Interviewer: The target is the usher protein of Haemophilus influenzae: MIDFETKRNRLVLFNLTRTNGELLPMASEAYDEQGQFVGYVVQNGVLFAGGLQQPKGTIKVSWGNGEQNQCHFDYSVNLDNATQMQQYEKVCQ

The starting nanobody, numbered sequentially like the target, is: QLQLVESGGGLVQAGGSMRLSCAASRNVDFFFRGWHRQAPGKQRELVAKIDDFGTDYADSVKGRFTISRDNTKNTVYLQMNSLKVEDTAVYYCAAVDIGRMRKYWGQGTQVTVSS

Predicted complex (target, then binder):
Amino acid sequence: MIDFETKRNRLVLFNLTRTNGELLPMASEAYDEQGQFVGYVVQNGVLFAGGLQQPKGTIKVSWGNGEQNQCHFDYSVNLDNATQMQQYEKVCQ
Amino acid sequence: QLQLVESGGGLVQAGGSMRLSCAASRNVDFFFRGWHRQAPGKQRELVAKIDDFGTDYADSVKGRFTISRDNTKNTVYLQMNSLKVEDTAVYYCAAVDIGRMRKYWGQGTQVTVSS
Repeated sequence: MIDFETKRNRLVLFNLTRTNGELLPMASEAYDEQGQFVGYVVQNGVLFAGGLQQPKGTIKVSWGNGEQNQCHFDYSVNLDNATQMQQYEKVCQ
Repeated sequence: QLQLVESGGGLVQAGGSMRLSCAASRNVDFFFRGWHRQAPGKQRELVAKIDDFGTDYADSVKGRFTISRDNTKNTVYLQMNSLKVEDTAVYYCAAVDIGRMRKYWGQGTQVTVSS
């Protein structure tokens, strides 16, 4: 289990599953539409997305080379709500 | 600012061995570290990665390359054995910093495998 220091007021959690129902690999990397790193997958397919700069868009998640080792999902979140944990269920396809 | 510095690249004959090193400029908790490579005219590809849970490798290097780390020196290594001409590329070190949610890249080191 990776412990994080509490300094993120815009952390968003995405509980990800693939279309085949499998969890994403631990340490999968997430990127926004501009190719910027925005987070990573921890245990149980949970994406810690702490680098989002836009309230909506598409996130690509990658754990290796080629299209077979990546997936994506669309999101719409509130980046200004610092008092409420945001957590979403998403299928990454 | 955090910098990743690769060393150990150069020219090697096919069948030979080479060890790459990547040192971080500060003592930072990394979620994971890895090596990527980019051959002329090709996309950058993951070669190997290491985290607290294990290692993973691209199929094209399994059994020939070994990633390892020395946390006391903030350094990750790539031991490359049985090198082939197709391993010729610029090799990049990468690391993900847990605390800043950022991915860092080194400047790259050229590996050239001659026949």

Designer: All structures and binding outcomes here are computed predictions, not laboratory measurements.

Interviewer: What does F32L do in the binder's CDR1?

Designer: F32 rests against target A27 and E29. With leucine, predicted affinity is about the same, so the starting sequence remains the working design. L32 only grazes E29, suggesting that the ring's contacts are dispensable.

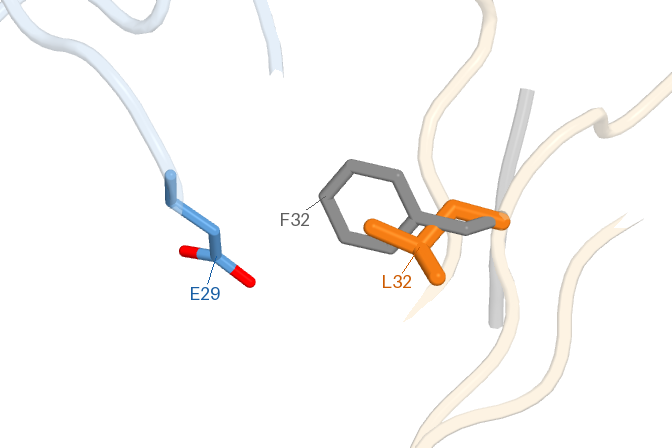
F32L beside target E29, with the old side chain gray, the new one orange and target residues blue. Dashes in these pictures mark polar contacts in a single prediction; some don't hold up in repeat predictions, and the text doesn't count them.

Interviewer: And V96E+G99Y, in CDR3?

Designer: V96 lies against target F37 and Y40, while G99 has no lasting contact. The pair is predicted to bind more weakly, and no reliable pose emerges. A charge may suit that aromatic patch poorly, but either substitution could be responsible.

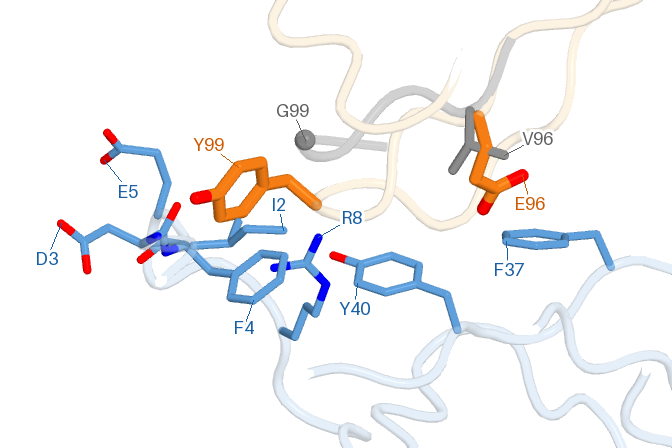
V96E+G99Y overlaid on the earlier pose, with target residues including R8, F37 and Y40.

Interviewer: What about K103I, also in CDR3?

Designer: K103 forms a salt bridge with target E29, hydrogen-bonds to Y31 and leans on F37. Isoleucine is disfavored by the calculation, which cannot place the binder with confidence. Losing the charged amine probably matters, since isoleucine can make neither polar interaction.

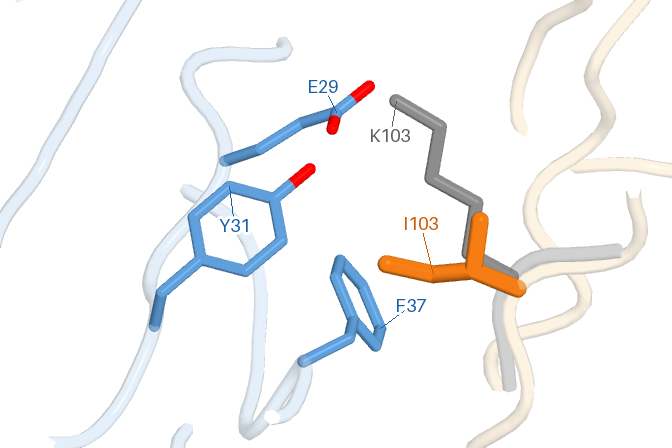
K103I overlaid on the earlier pose, with target E29, Y31 and F37.

Interviewer: How does F32L+I98L fare?

Designer: F32 touches target A27 and E29, and I98 in CDR3 just brushes target Y40. Predicted affinity hardly moves, and neither substitution is kept. L98 settles against Y40 and L32 retains A27, but binder F31 loses A27, so gains and losses may cancel.

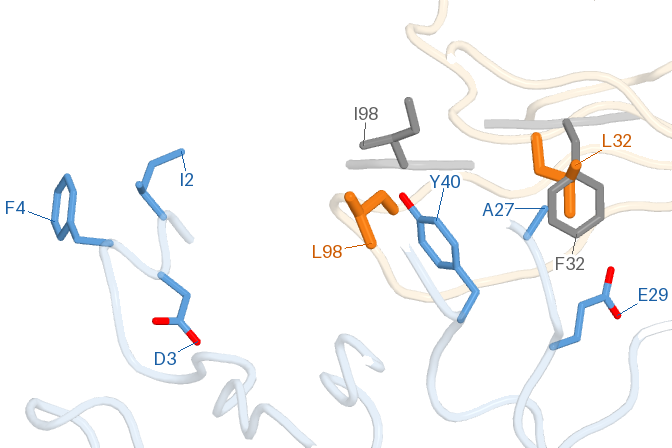
F32L+I98L, with target residues including A27, E29 and Y40.

Interviewer: What happens with A58S+K103P?

Designer: A58 in CDR2 skims target N65, and K103 engages target E29, Y31 and F37. This design is less likely to bind, by the model, and its pose is uncertain. Proline removes the amine and constrains the backbone, a plausible cause, though A58S may contribute.

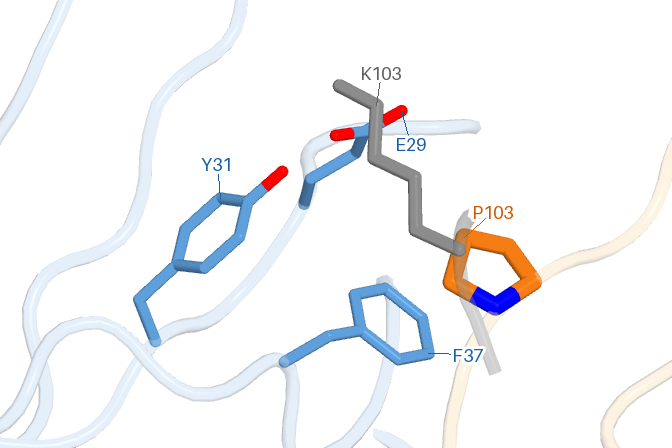
K103P, with target E29, Y31 and F37.

Interviewer: And F32W+K103I?

Designer: Both original residues touch target E29, with F32 also on A27 and K103 on Y31 and F37. Predicted affinity falls, leaving no dependable contacts to inspect. K103I is already disfavored alone, so this says little about tryptophan.

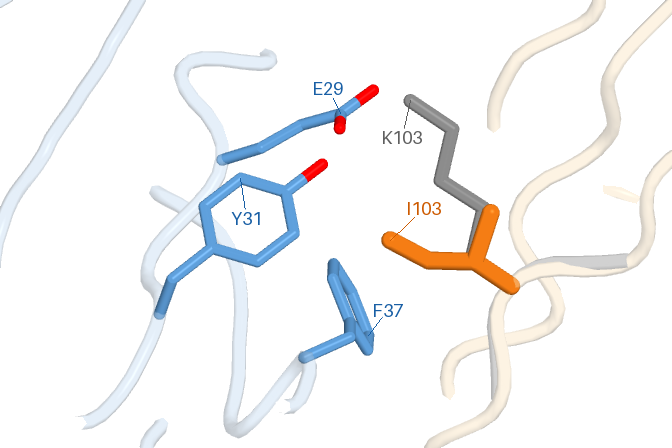
K103I overlaid on the earlier pose, beside target E29, Y31 and F37.

Interviewer: What does R100S do?

Designer: R100 sits in CDR3 without a consistent target partner. The serine design is a poorer predicted binder, with no settled pose. The contacts do not explain this; loop shape or overall charge might be involved.

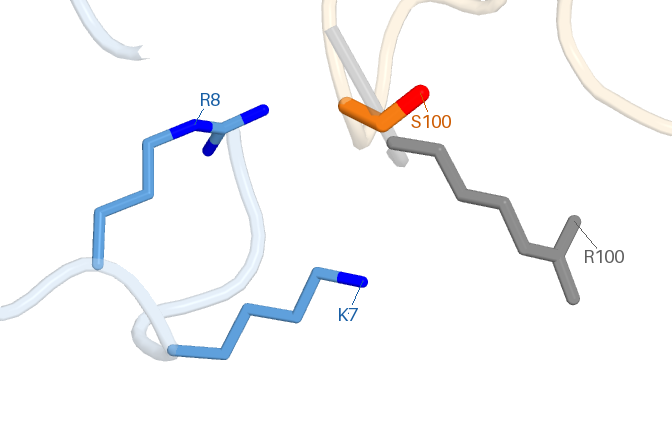
R100S overlaid on the earlier pose, with target K7 and R8.

Interviewer: How about F32Y+K103R?

Designer: F32 meets target A27 and E29, and K103 meets E29, Y31 and F37. The calculation disfavors the pair and leaves its placement unresolved. Both substitutions are conservative, but arginine's broader tip or tyrosine's hydroxyl may fit badly, and their effects cannot be separated.

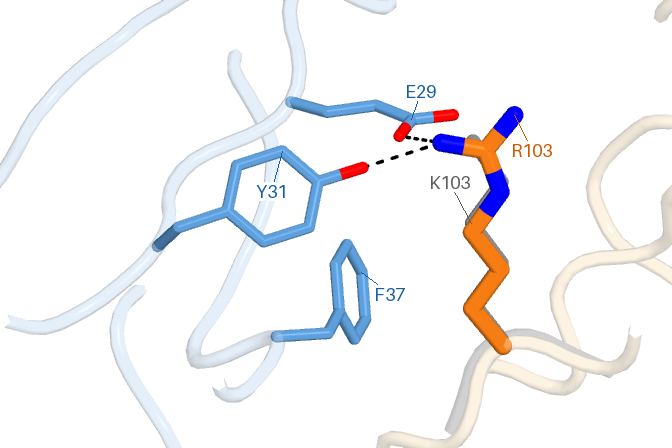
K103R, with target E29, Y31 and F37.

Interviewer: What comes of F31M, in CDR1?

Designer: F31 sits against target A27 and Y40. Predicted binding is essentially unchanged, and phenylalanine stays. M31 finds no stable contact, but binder I98 now presses on Y40, which may compensate.

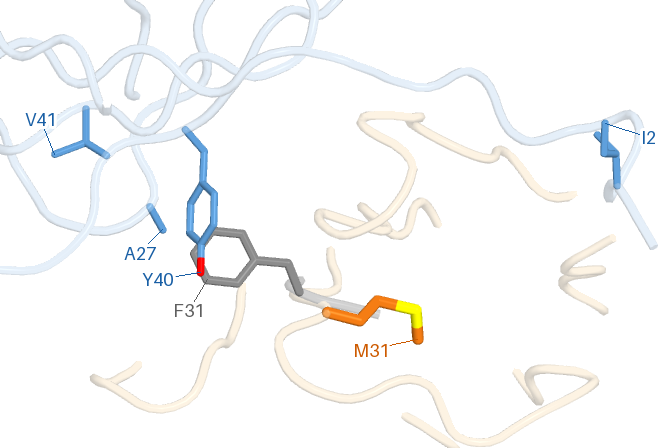
F31M, with target I2, A27, Y40 and V41.

Interviewer: How does F32R turn out?

Designer: The ring of F32 lies on target A27 and E29. With arginine, the nanobody is predicted to bind more weakly, and its position on the target becomes doubtful. A nearby glutamate does not guarantee a salt bridge. Since leucine is tolerated here, the spot beside A27 probably prefers a nonpolar side chain to a long, charged one.

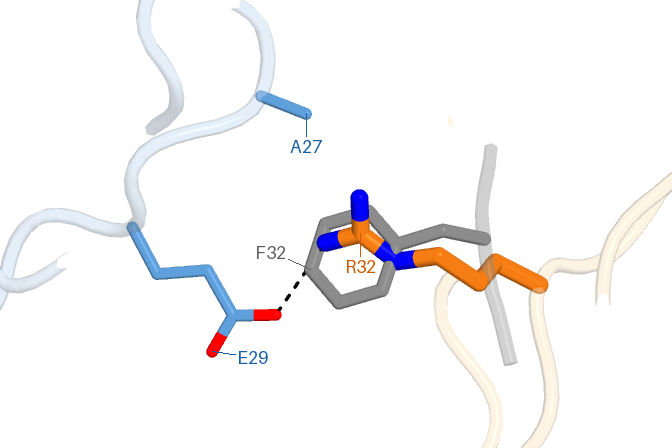
F32R, with target A27 and E29.

Interviewer: And G99D?

Designer: G99 has no regular contact with the target. The model rates this design about level, so the starting sequence is still the working design. D99 also lacks a partner, which may explain the tolerance. Elsewhere, binder E45 gains a hydrogen bond to target N65 and binder I98 meets Y40, while K103 leaves target F37.

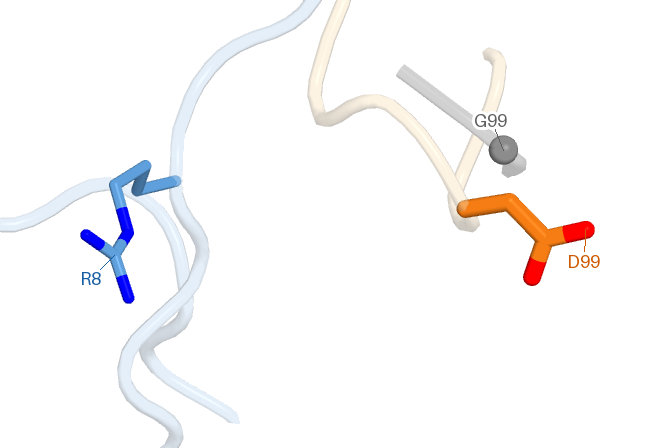
G99D, with target R8.

Interviewer: What about D51F, in CDR2?

Designer: D51 makes only glancing contact with target A27. With phenylalanine, the nanobody is predicted to bind far more tightly, and this becomes the working design. F51 rests on target M26 and A27. Binder F31 also reaches target V41, and binder K49 gains a salt bridge with target E29 and a hydrogen bond to the backbone of A27, although K103 no longer lies as closely against E29.

Methionine and alanine offer a nonpolar surface, where a carboxylate would give up water for little return. A ring probably covers that surface much better. Removing the negative charge may also free K49 to engage the target.

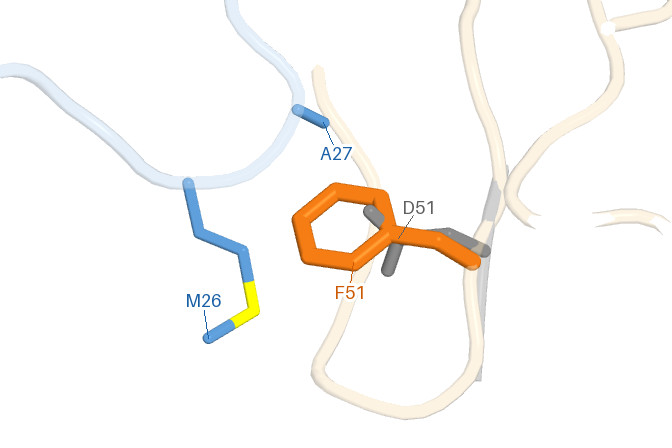
D51F, with target M26 and A27.

Interviewer: With F51 in place, what does F32L+I98L do?

Designer: F32 still touches target A27 and E29, and I98 now has a backbone hydrogen bond to target Y40. Predicted affinity falls, so the pair is set aside. L32 keeps both partners, but L98 leans on Y40 in place of that hydrogen bond. Binder K49 loses its salt bridge with E29 while gaining a hydrogen bond to the backbone of target W63. Binder F31 and M101 lose target V41 and L11, respectively.

The same pair is neutral in the starting sequence, so the interface around F51 may be more sensitive to shape. This design alone cannot say which leucine is responsible.

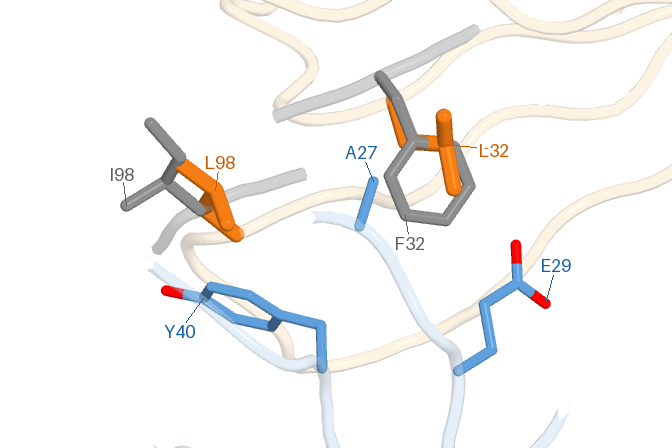
F32L+I98L, with target A27, E29 and Y40.

Interviewer: What happens with K49N, in CDR2?

Designer: K49 pairs with the charge of target E29 and hydrogen-bonds to the backbone of A27. The asparagine design is a far poorer predicted binder, and lysine stays. N49 holds on to nothing on the target, and binder M101 loses target L11. Asparagine is uncharged and probably too short to reach either of lysine's partners.

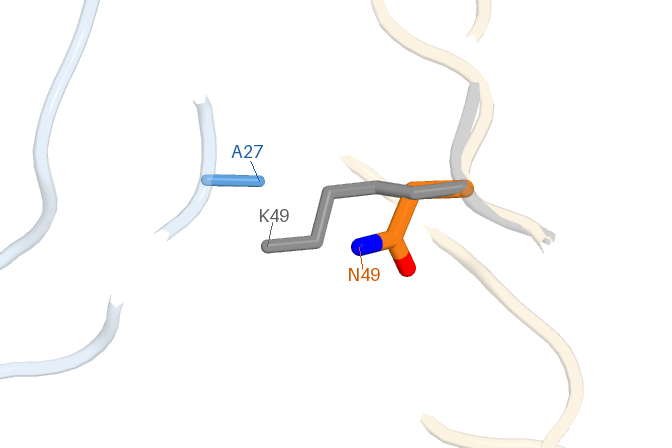
K49N with the old binder overlaid on the new pose, beside target A27.

Interviewer: And D56Y+M101F?

Designer: D56 in CDR2 has no persistent partner, while M101 in CDR3 lies among target L11, Y40, F48, A49 and G50. The pair is favored by the calculation, and both join D51F in the working design. Y56 reaches target G64, and F101 keeps all of methionine's partners except A49.

Glycine leaves its backbone exposed for a flat ring to cover, and a rigid phenylalanine may suit the aromatic surroundings of Y40 and F48. Either could account for the gain, since neither appears alone.

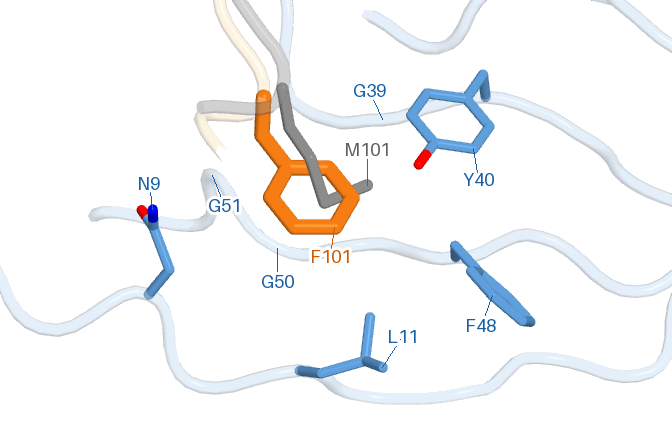
M101F, with target residues including L11, Y40, F48 and G50.

Interviewer: What does F32L do by itself in this working design?

Designer: F32 again sits on target A27 and E29. Predicted affinity holds about steady, so phenylalanine is retained. L32 touches only A27, and binder K49 loses its salt bridge with E29.

That suggests the large predicted cost of K49N involves more than this salt bridge, perhaps the hydrogen bond to A27. It also hints that I98L contributes to the earlier drop with F32L+I98L, although the surrounding sequences differ.

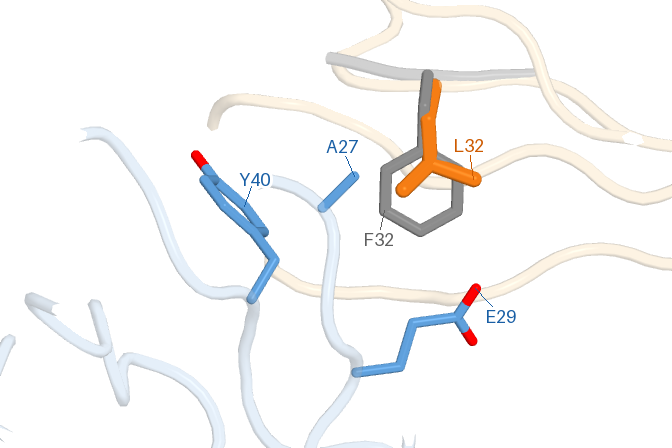
F32L, with target A27, E29 and Y40.

Interviewer: Which design is best overall?

Designer: It is D51F+D56Y+M101F, which has a confidently modelled interface and is predicted to bind far more tightly than the start. Its sequence is: QLQLVESGGGLVQAGGSMRLSCAASRNVDFFFRGWHRQAPGKQRELVAKIFDFGTYYADSVKGRFTISRDNTKNTVYLQMNSLKVEDTAVYYCAAVDIGRFRKYWGQGTQVTVSS

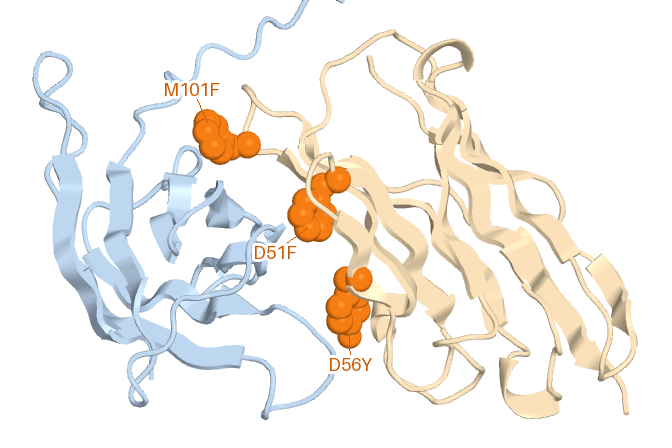
The whole final complex, with the target pale blue, the binder pale orange and the side chains of D51F, D56Y and M101F as orange spheres.

Interviewer: So what does this target want from a binder?

Designer: The predictions favor nonpolar cover over two patches. Target M26 and A27 are covered by binder F31, F32, F51 and F53, and replacing aspartate with a ring at position 51 gives the largest predicted gain. Leucine at 32 is tolerated, as is methionine at 31 in the starting sequence. The patch around target F37, Y40 and F48 takes binder V96 and F101, with I98 adding a backbone hydrogen bond to Y40. Aromatic residues at 56 and 101 are favored as a pair.

The predictions also favor two lysines near target E29: binder K49, which hydrogen-bonds to the backbone of A27, and K103, which hydrogen-bonds to target Y31. Every design that replaces either is disfavored, even with arginine at 103, although that one also carries F32Y.

The other changes to avoid, by the model, are F32R, V96E+G99Y, and F32L+I98L once F51 is present. R100 is also best kept, since replacing it with serine lowers predicted affinity even though it has no lasting contact with the target.